Antibody Fv variants against an HMA domain-containing protein

The target was an HMA domain-containing protein from Alphaproteobacteria, represented by this sequence: MSALFAAPAFAAEQVVRLEVGGLTCPSCSFIVGNSLKSVESVVIEDFAEGEDPSEGLYTVRFDDEVTSTDALIAAVEENGYPAALLEDPVSGEGS

The starting binder was an antibody Fv with these heavy and light chains: VH: QVQLVQSGAEVKKPGASVKVSCKASGYDFTSYYMNWMRQAPGQGLEWMGWINAVNGDTTYADKFQGRVTFTLDTSISTAYMELSRLRSDDTAVYYCARSPTERFEFDEQYWGQGTLVTVSS VL: DVVMTQSPLSLPVTLGQPASISCRSSQSLHELGGLYLLHWYLQKPGQSPQLLIYLASDRASGVPDRFSGSGSGTDFTLKISRVEAEDVGVYYCMQAEYVPYTFGQGTKLEIK

Computed backbone of the complex, before any changes:
Amino acid sequence: MSALFAAPAFAAEQVVRLEVGGLTCPSCSFIVGNSLKSVESVVIEDFAEGEDPSEGLYTVRFDDEVTSTDALIAAVEENGYPAALLEDPVSGEGS
Amino acid sequence: QVQLVQSGAEVKKPGASVKVSCKASGYDFTSYYMNWMRQAPGQGLEWMGWINAVNGDTTYADKFQGRVTFTLDTSISTAYMELSRLRSDDTAVYYCARSPTERFEFDEQYWGQGTLVTVSS
Amino acid sequence: DVVMTQSPLSLPVTLGQPASISCRSSQSLHELGGLYLLHWYLQKPGQSPQLLIYLASDRASGVPDRFSGSGSGTDFTLKISRVEAEDVGVYYCMQAEYVPYTFGQGTKLEIK
């Protein structure tokens, strides 16, 4: 007997990892983080330095009913930082 | 508690070199850039460059290129600034300052207490 | 190099009155992630500089809300709504977009 209820109409949470380059200054990772946080529903869960020190890996959680991975990439790239999705989302609880 | 403690004042003759140390405590030394600034007596602040404590990469202001070297000793959480071929107009208080940014969140910037370097004949 | 020009260089103010300091850059600073890489520092007498306002408008930890920053492009302003005795010192703006990073000449705030 499965208790498969409907997810809340609003919260379809996803977590993705976004690889960002061009992090060659003391404030660069913060600027990127702030650009991401300006996108609706976005929460940054973690940041790690990539294999190349000028690259960073952002773990980002968002509501896929209001925001998309394309919107995340666009927000970062509007500020001159190249960004790419590292892998498909893996959800522990929701989606 | 974040602290940056710099080495003591130095008196040098023109043509000599000076090496100022900046010992960090109270945070993860390898997670931040270290900036170096100077302030001539009665004058404003001048940025000299930074070193990325993660990997040792440096950026120097053009006017110091070829005369300044930033280094690290991560085993004792210490940054160093060495300025060579000193001139009298290098007389200043030299400061280390930790970058205000760690990872993706803004954090407070902390400055060392300053090291007076006097260059006189 | 980007030249940062502060005005005024000397600012005597009566306790409790507002103060305003202008900082103008010789090159336009770009809006980066909704932010400008423009910071304000206060150097109190005998002390190291301390961060006051970062990213043009955000107050550093522990900075009273009577301090505010604003501006865009080439023109930035620091305001103190009511000057207190502890505000005495030299105020510097700094741009951190272009290498080398550059400071304004400083504005000495004094109580008259």

The site comprised a target loop from Leu23 to Pro26, a helical surface including Ser27, Ser29, Phe30, Ile31 and Asn34, and strands carrying Ile44, Phe47, Glu49 and Tyr58. In the starting model, CDR-H1 and CDR-H2 met the loop, CDR-H3 spanned helix and strand, and the light chain rested on the helical surface. Numbering is sequential along each chain and follows no antibody scheme. All structures and binding effects here were computed, and would need experiments to confirm them.

When introduced into the starting design, which served as the baseline, heavy Ser99Arg was predicted to impair binding severely. The serine, in CDR-H3, had only grazed target Pro26, and with arginine the Fv could not be placed reliably on the target. A long, positively charged side chain may have been hard to accommodate there.

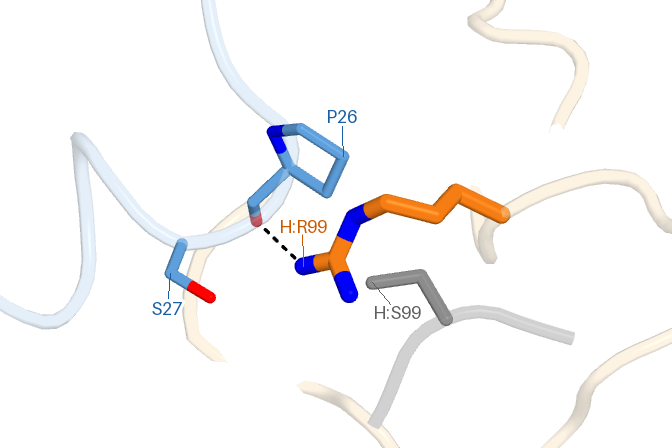
Heavy Ser99Arg is shown with the old side chain in gray, the new one in orange, and target Pro26 and Ser27 in blue. Only one of the repeated predictions is pictured each time, with dashes for its possible hydrogen bonds; a bond that most other predictions lack is treated as absent in the text.

Two swaps were made together, heavy Tyr33Arg and heavy Phe104Tyr, and the computed outcome for binding was a steep decline. Heavy Tyr33 in CDR-H1 had lain against target Cys25 and Pro26, and heavy Phe104 in CDR-H3 against target Ile44, Asp46 and Phe47. The mutant gave no dependable model of the complex. Both swaps made a packing residue more polar, but their effects could not be separated.

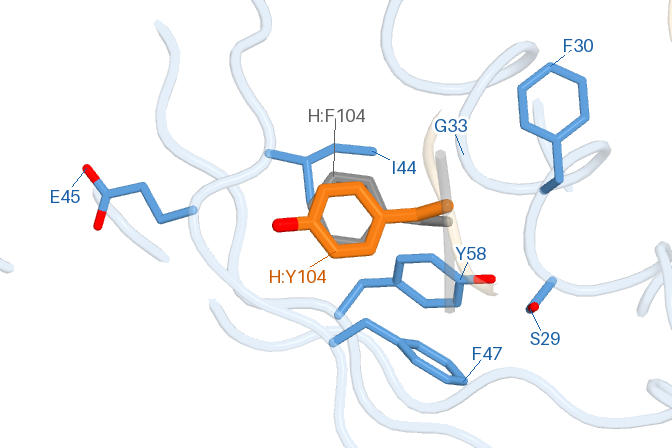
Heavy Phe104Tyr is shown near target Phe30, Ile44, Phe47 and Tyr58.

In the predictions, heavy Phe104Glu seemed to leave affinity lower than the baseline's. The ring that had met target Ile44, Asp46 and Phe47 was gone, and the binding position became uncertain. A carboxylate would probably have had to shed water beside this largely nonpolar patch, and target Asp46 may also have repelled it.

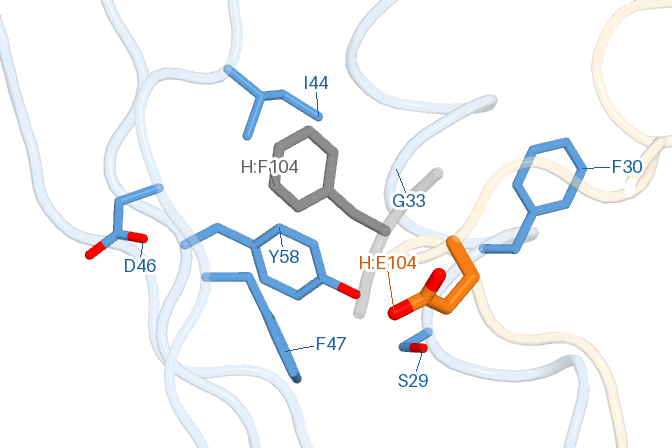
Heavy Phe104Glu is overlaid on the baseline pose near target Ile44, Asp46 and Phe47.

Placed in the baseline, heavy Tyr33Leu greatly weakened modelled binding. Tyrosine had covered target Cys25 and Pro26, whereas the leucine mutant had no clear placement. Aromatic faces often stack well on proline, so the result suggested that this position needed the tyrosine's flat shape, or perhaps its hydroxyl, as well as a nonpolar surface.

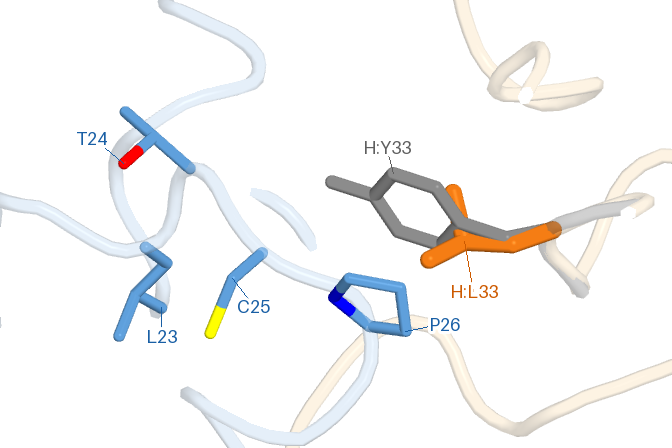
Heavy Tyr33Leu is overlaid on the baseline pose beside target Leu23, Thr24, Cys25 and Pro26.

The next swap was heavy Thr101Phe, and the predicted outcome for binding was a large improvement. Threonine at this CDR-H3 position had packed against target Phe30 alone. Phenylalanine kept that contact and also reached target Pro26 and Ser27, where the loop ran into the helix. The larger ring probably covered surface that the short threonine had left open. This mutant became the baseline.

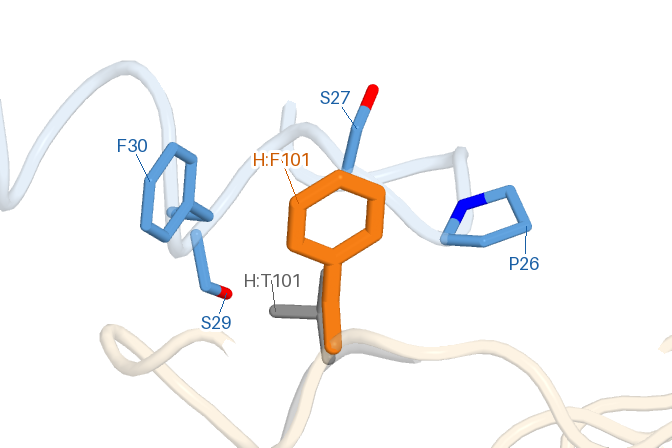
Heavy Thr101Phe is shown with target Pro26, Ser27, Ser29 and Phe30.

Heavy Phe104Ser appeared to leave computed affinity far below that of the new baseline. There, the phenylalanine had rested on target Ile44 and Phe47, and with serine no reliable complex emerged. Serine was probably too small and too polar to cover those strand residues.

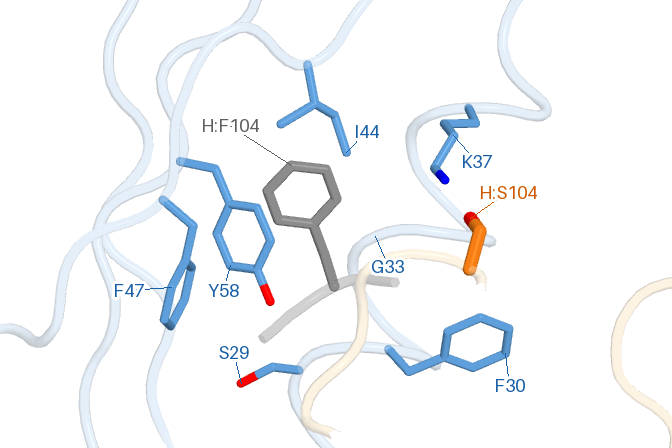
Heavy Phe104Ser is overlaid on the baseline pose near target Phe30, Ile44, Phe47 and Tyr58.

When introduced into the baseline, light Leu37His had no appreciable effect on predicted binding. The CDR-L1 leucine had touched target Ser27 and Ile31. Histidine stayed against Ile31 and formed a hydrogen bond to Ser27. Elsewhere, heavy Asp57 gained contact with target Pro53, light Tyr54 with target Phe30, and light Leu55 with target Ile31. However, heavy Trp50 lost target Cys25, light Leu35 lost target Phe30, and light Gly33 lost its backbone hydrogen bond to target Asn34. The gains and losses may have cancelled, and the swap was not kept.

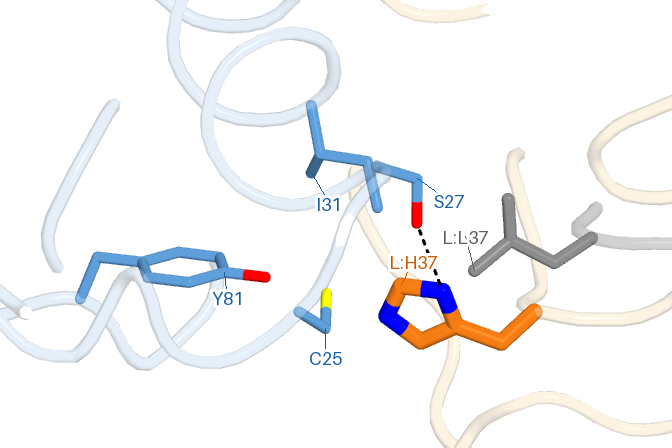
Light Leu37His is shown with target Cys25, Ser27, Ile31 and Tyr81.

Heavy Ser99Thr was combined with heavy Arg103Trp, and the result was a sharp decline in modelled binding. In the baseline, heavy Ser99 had just brushed target Pro26, while heavy Arg103 in CDR-H3 lay against target Phe47 and shared a main-chain hydrogen bond with target Phe30. The mutant could not be positioned with confidence. Either the branched threonine or the bulky tryptophan might have distorted CDR-H3, but neither was tested alone.

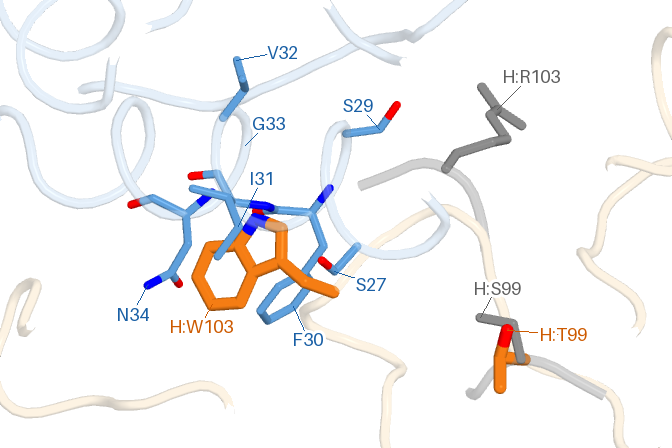
Heavy Ser99Thr and Arg103Trp are overlaid on the baseline pose near target Ser27, Ser29, Phe30 and Asn34.

Together, heavy Tyr33Trp and heavy Phe104Pro seemed to leave predicted affinity much lower. The tyrosine had met target Cys25 and Pro26, and the phenylalanine target Ile44 and Phe47, but the mutant's contacts could not be assigned. Tryptophan may have been too large, or proline may have constrained the CDR-H3 backbone while covering less of the strand. The pairing left open which mattered more.

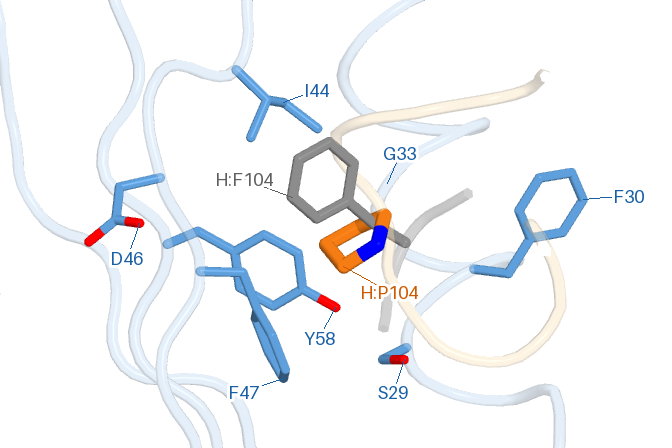
Heavy Phe104Pro is shown near target Ile44, Asp46, Phe47 and Tyr58.

Introduced as a pair, heavy Glu105Asp and heavy Phe106Tyr were predicted to impair binding greatly. Heavy Glu105 had lightly touched target Phe30 and Lys37, and the shorter aspartate grazed only Phe30. Heavy Tyr106 packed against target Phe30 as the phenylalanine had. Meanwhile, heavy Phe104 gained contact with target Asp46, and heavy Trp50 lost target Cys25. These small shifts did not explain so large a decline from conservative CDR-H3 swaps.

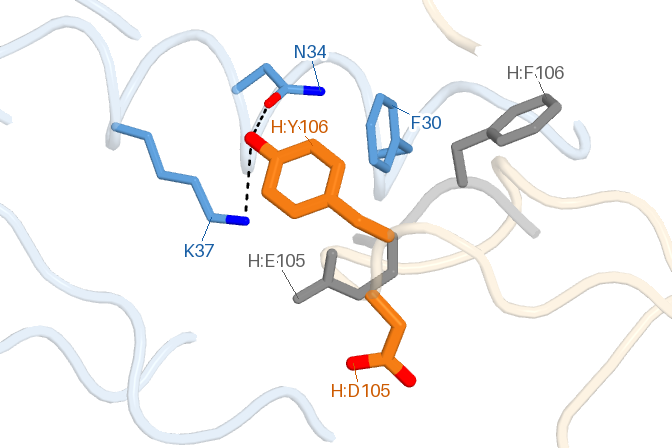
Heavy Glu105Asp and Phe106Tyr are shown with target Phe30, Asn34 and Lys37.

Another mutant carried heavy Arg103Phe, and the computed outcome for binding was essentially no change. Like arginine, phenylalanine lay against target Phe47 and held the main-chain hydrogen bond with target Phe30. Light Leu35 picked up target Ile31, while light Leu37 lost target Ser27. The positive charge therefore looked dispensable, as long as the backbone bond and packing remained. The baseline kept its arginine.

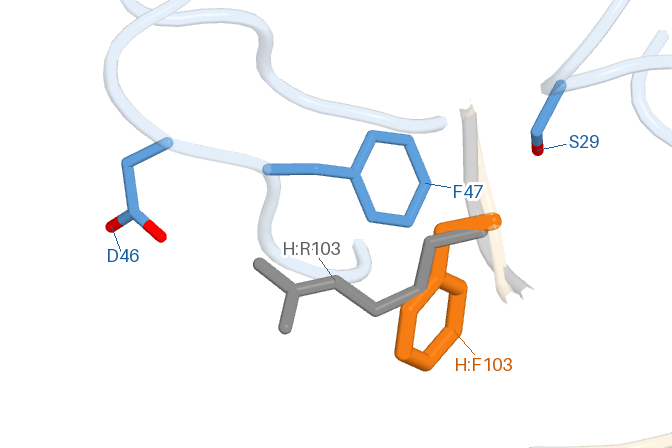
Heavy Arg103Phe is shown with target Ser29, Asp46 and Phe47.

Light Gly33Ala appeared to leave modelled affinity about where it was. The backbone of this CDR-L1 glycine had hydrogen-bonded to target Asn34 and Asn79. Alanine kept only the bond to Asn79 but added packing against target Ser35, and light Leu37 lost contact with target Ser27. There seemed to be room for a methyl group without any net benefit, and glycine was retained.

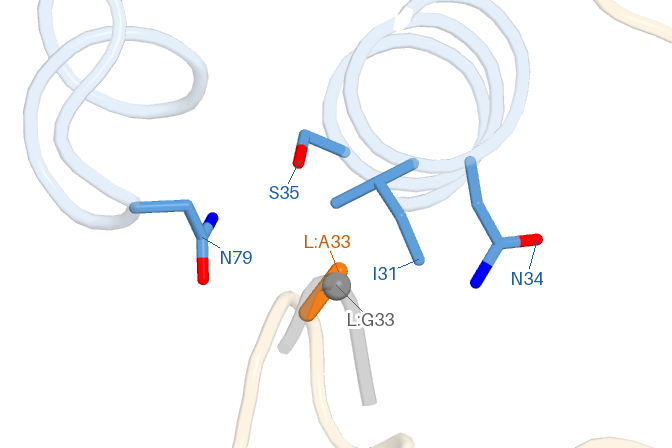
Light Gly33Ala is shown with target Ile31, Asn34, Ser35 and Asn79.

When put into the baseline together, heavy Arg103Asp and heavy Phe104Val severely impaired predicted binding. Both original residues had leaned on target Phe47, with the arginine's backbone also bonded to target Phe30 and the phenylalanine reaching target Ile44. No trustworthy binding geometry was obtained for the mutant. Aspartate may have been unwelcome near target Asp46, and valine may have been too short, although neither effect was isolated.

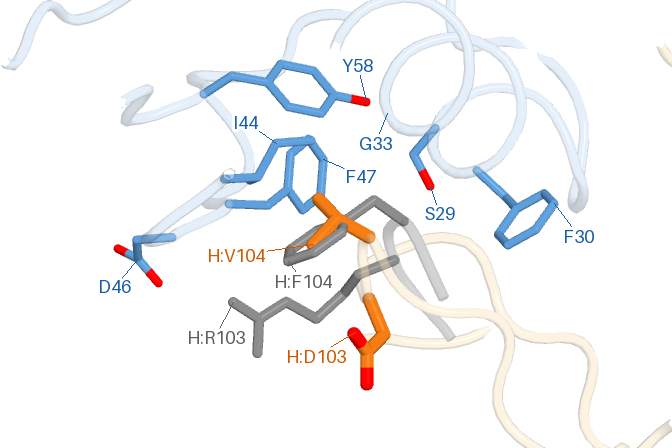
Heavy Arg103Asp and Phe104Val are shown near target Phe30, Ile44, Asp46 and Phe47.

Heavy Tyr33Leu was then paired with light Leu35Asp, and the modelled outcome for binding was a large decline. The swaps removed the ring over target Cys25 and Pro26 and put a charge where the CDR-L1 leucine had met target Phe30 and Asn34. The resulting complex was too uncertain to interpret. Heavy Tyr33Leu alone had already been very damaging in the starting design, so the cost of the aspartate remained unknown.

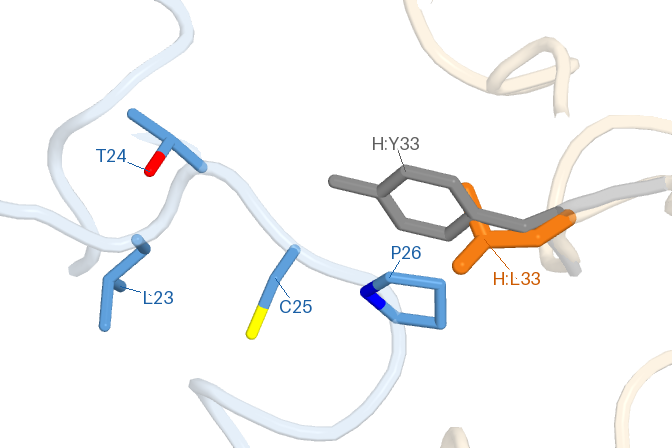
Heavy Tyr33Leu, from the double mutant, is overlaid on the baseline pose beside target Thr24, Cys25 and Pro26.

By the computed estimate, heavy Tyr33Glu left affinity far lower. The tyrosine's packing against target Cys25 and Pro26 gave way to a model with no well-defined binding position. A flexible, charged side chain was probably a poor substitute for a ring on this nonpolar stretch of loop, a reading consistent with the leucine result.

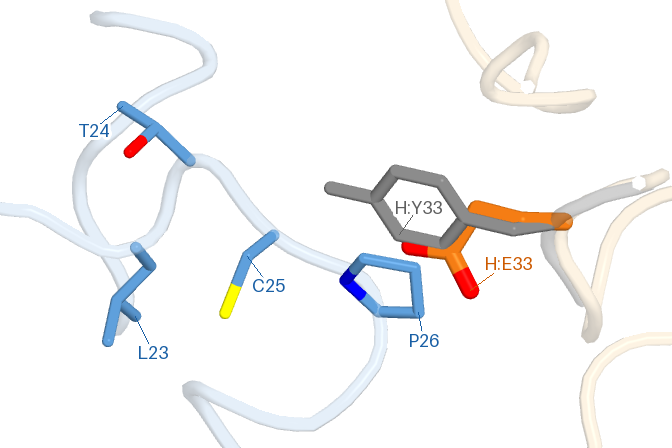
Heavy Tyr33Glu is overlaid on the baseline pose beside target Leu23, Thr24, Cys25 and Pro26.

Introduced together, heavy Val54Arg and heavy Ser99Asp improved predicted binding. The CDR-H2 valine had simply touched target Glu49, whereas arginine kept that contact and added a salt bridge to it. Heavy Asp99 packed against target Pro26, which serine had scarcely reached. Charge pairing and closer packing could both have helped, and neither swap could be credited alone. Both were carried into the baseline.

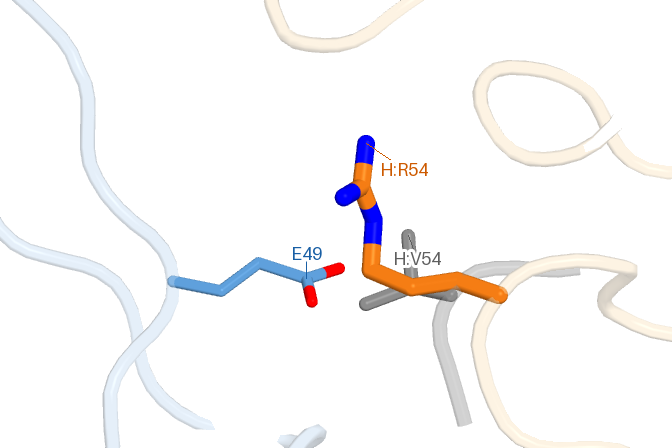
Heavy Val54Arg is shown with target Glu49.

The swap heavy Phe104Leu was made on that baseline, and the computed outcome for binding was an improvement. Phenylalanine had contacted target Ile44 and Phe47. Leucine retained both and also met target Ser29 and Tyr58. Unlike glutamate or serine, it preserved the nonpolar character of the position, and its branched shape probably fitted the space between helix and strands better than a flat ring. The swap was kept.

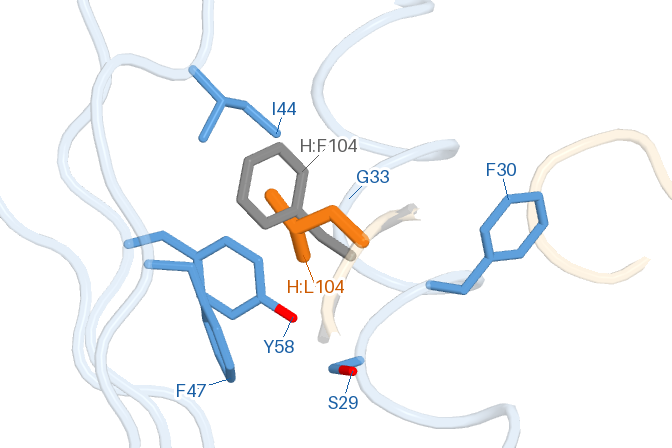
Heavy Phe104Leu is shown with target Ser29, Ile44, Phe47 and Tyr58.

The best design of the series carried heavy Val54Arg, Ser99Asp, Thr101Phe and Phe104Leu. It was predicted to bind far better than the starting Fv, and its interface was modelled with confidence. Its sequence was: VH: QVQLVQSGAEVKKPGASVKVSCKASGYDFTSYYMNWMRQAPGQGLEWMGWINARNGDTTYADKFQGRVTFTLDTSISTAYMELSRLRSDDTAVYYCARDPFERLEFDEQYWGQGTLVTVSS VL: DVVMTQSPLSLPVTLGQPASISCRSSQSLHELGGLYLLHWYLQKPGQSPQLLIYLASDRASGVPDRFSGSGSGTDFTLKISRVEAEDVGVYYCMQAEYVPYTFGQGTKLEIK

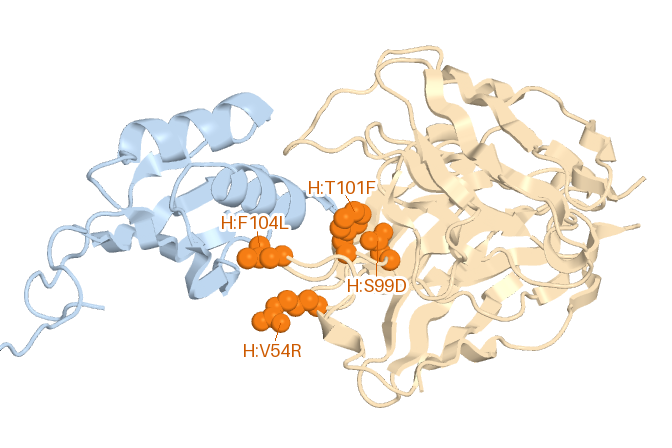
The whole final complex is shown with the target in pale blue, the Fv in pale orange, and the side chains that differ from the start as orange spheres.

Overall, the predictions favored a binder whose heavy chain covered the target's nonpolar surface with closely fitting side chains. Over target Cys25 and Pro26 they favored tyrosine at heavy 33, alongside heavy Trp50, which was never varied. They favored a phenylalanine ring at heavy 101 across target Pro26, Ser27 and Phe30, and a nonpolar residue at heavy 104 against target Ile44 and Phe47, with leucine ahead of phenylalanine. Heavy 103 accepted arginine or phenylalanine, each lying against target Phe47 with its backbone bonded to target Phe30. Arginine at heavy 54, facing target Glu49, was favored in combination with aspartate at heavy 99. On the helical surface, light Leu37His and light Gly33Ala were tolerated without gain.

The predictions argued against leucine or glutamate at heavy 33, serine or glutamate at heavy 104, and arginine at heavy 99. They also disfavored every double swap tried wholly within CDR-H3, even the chemically mild pairing of heavy Glu105Asp with heavy Phe106Tyr.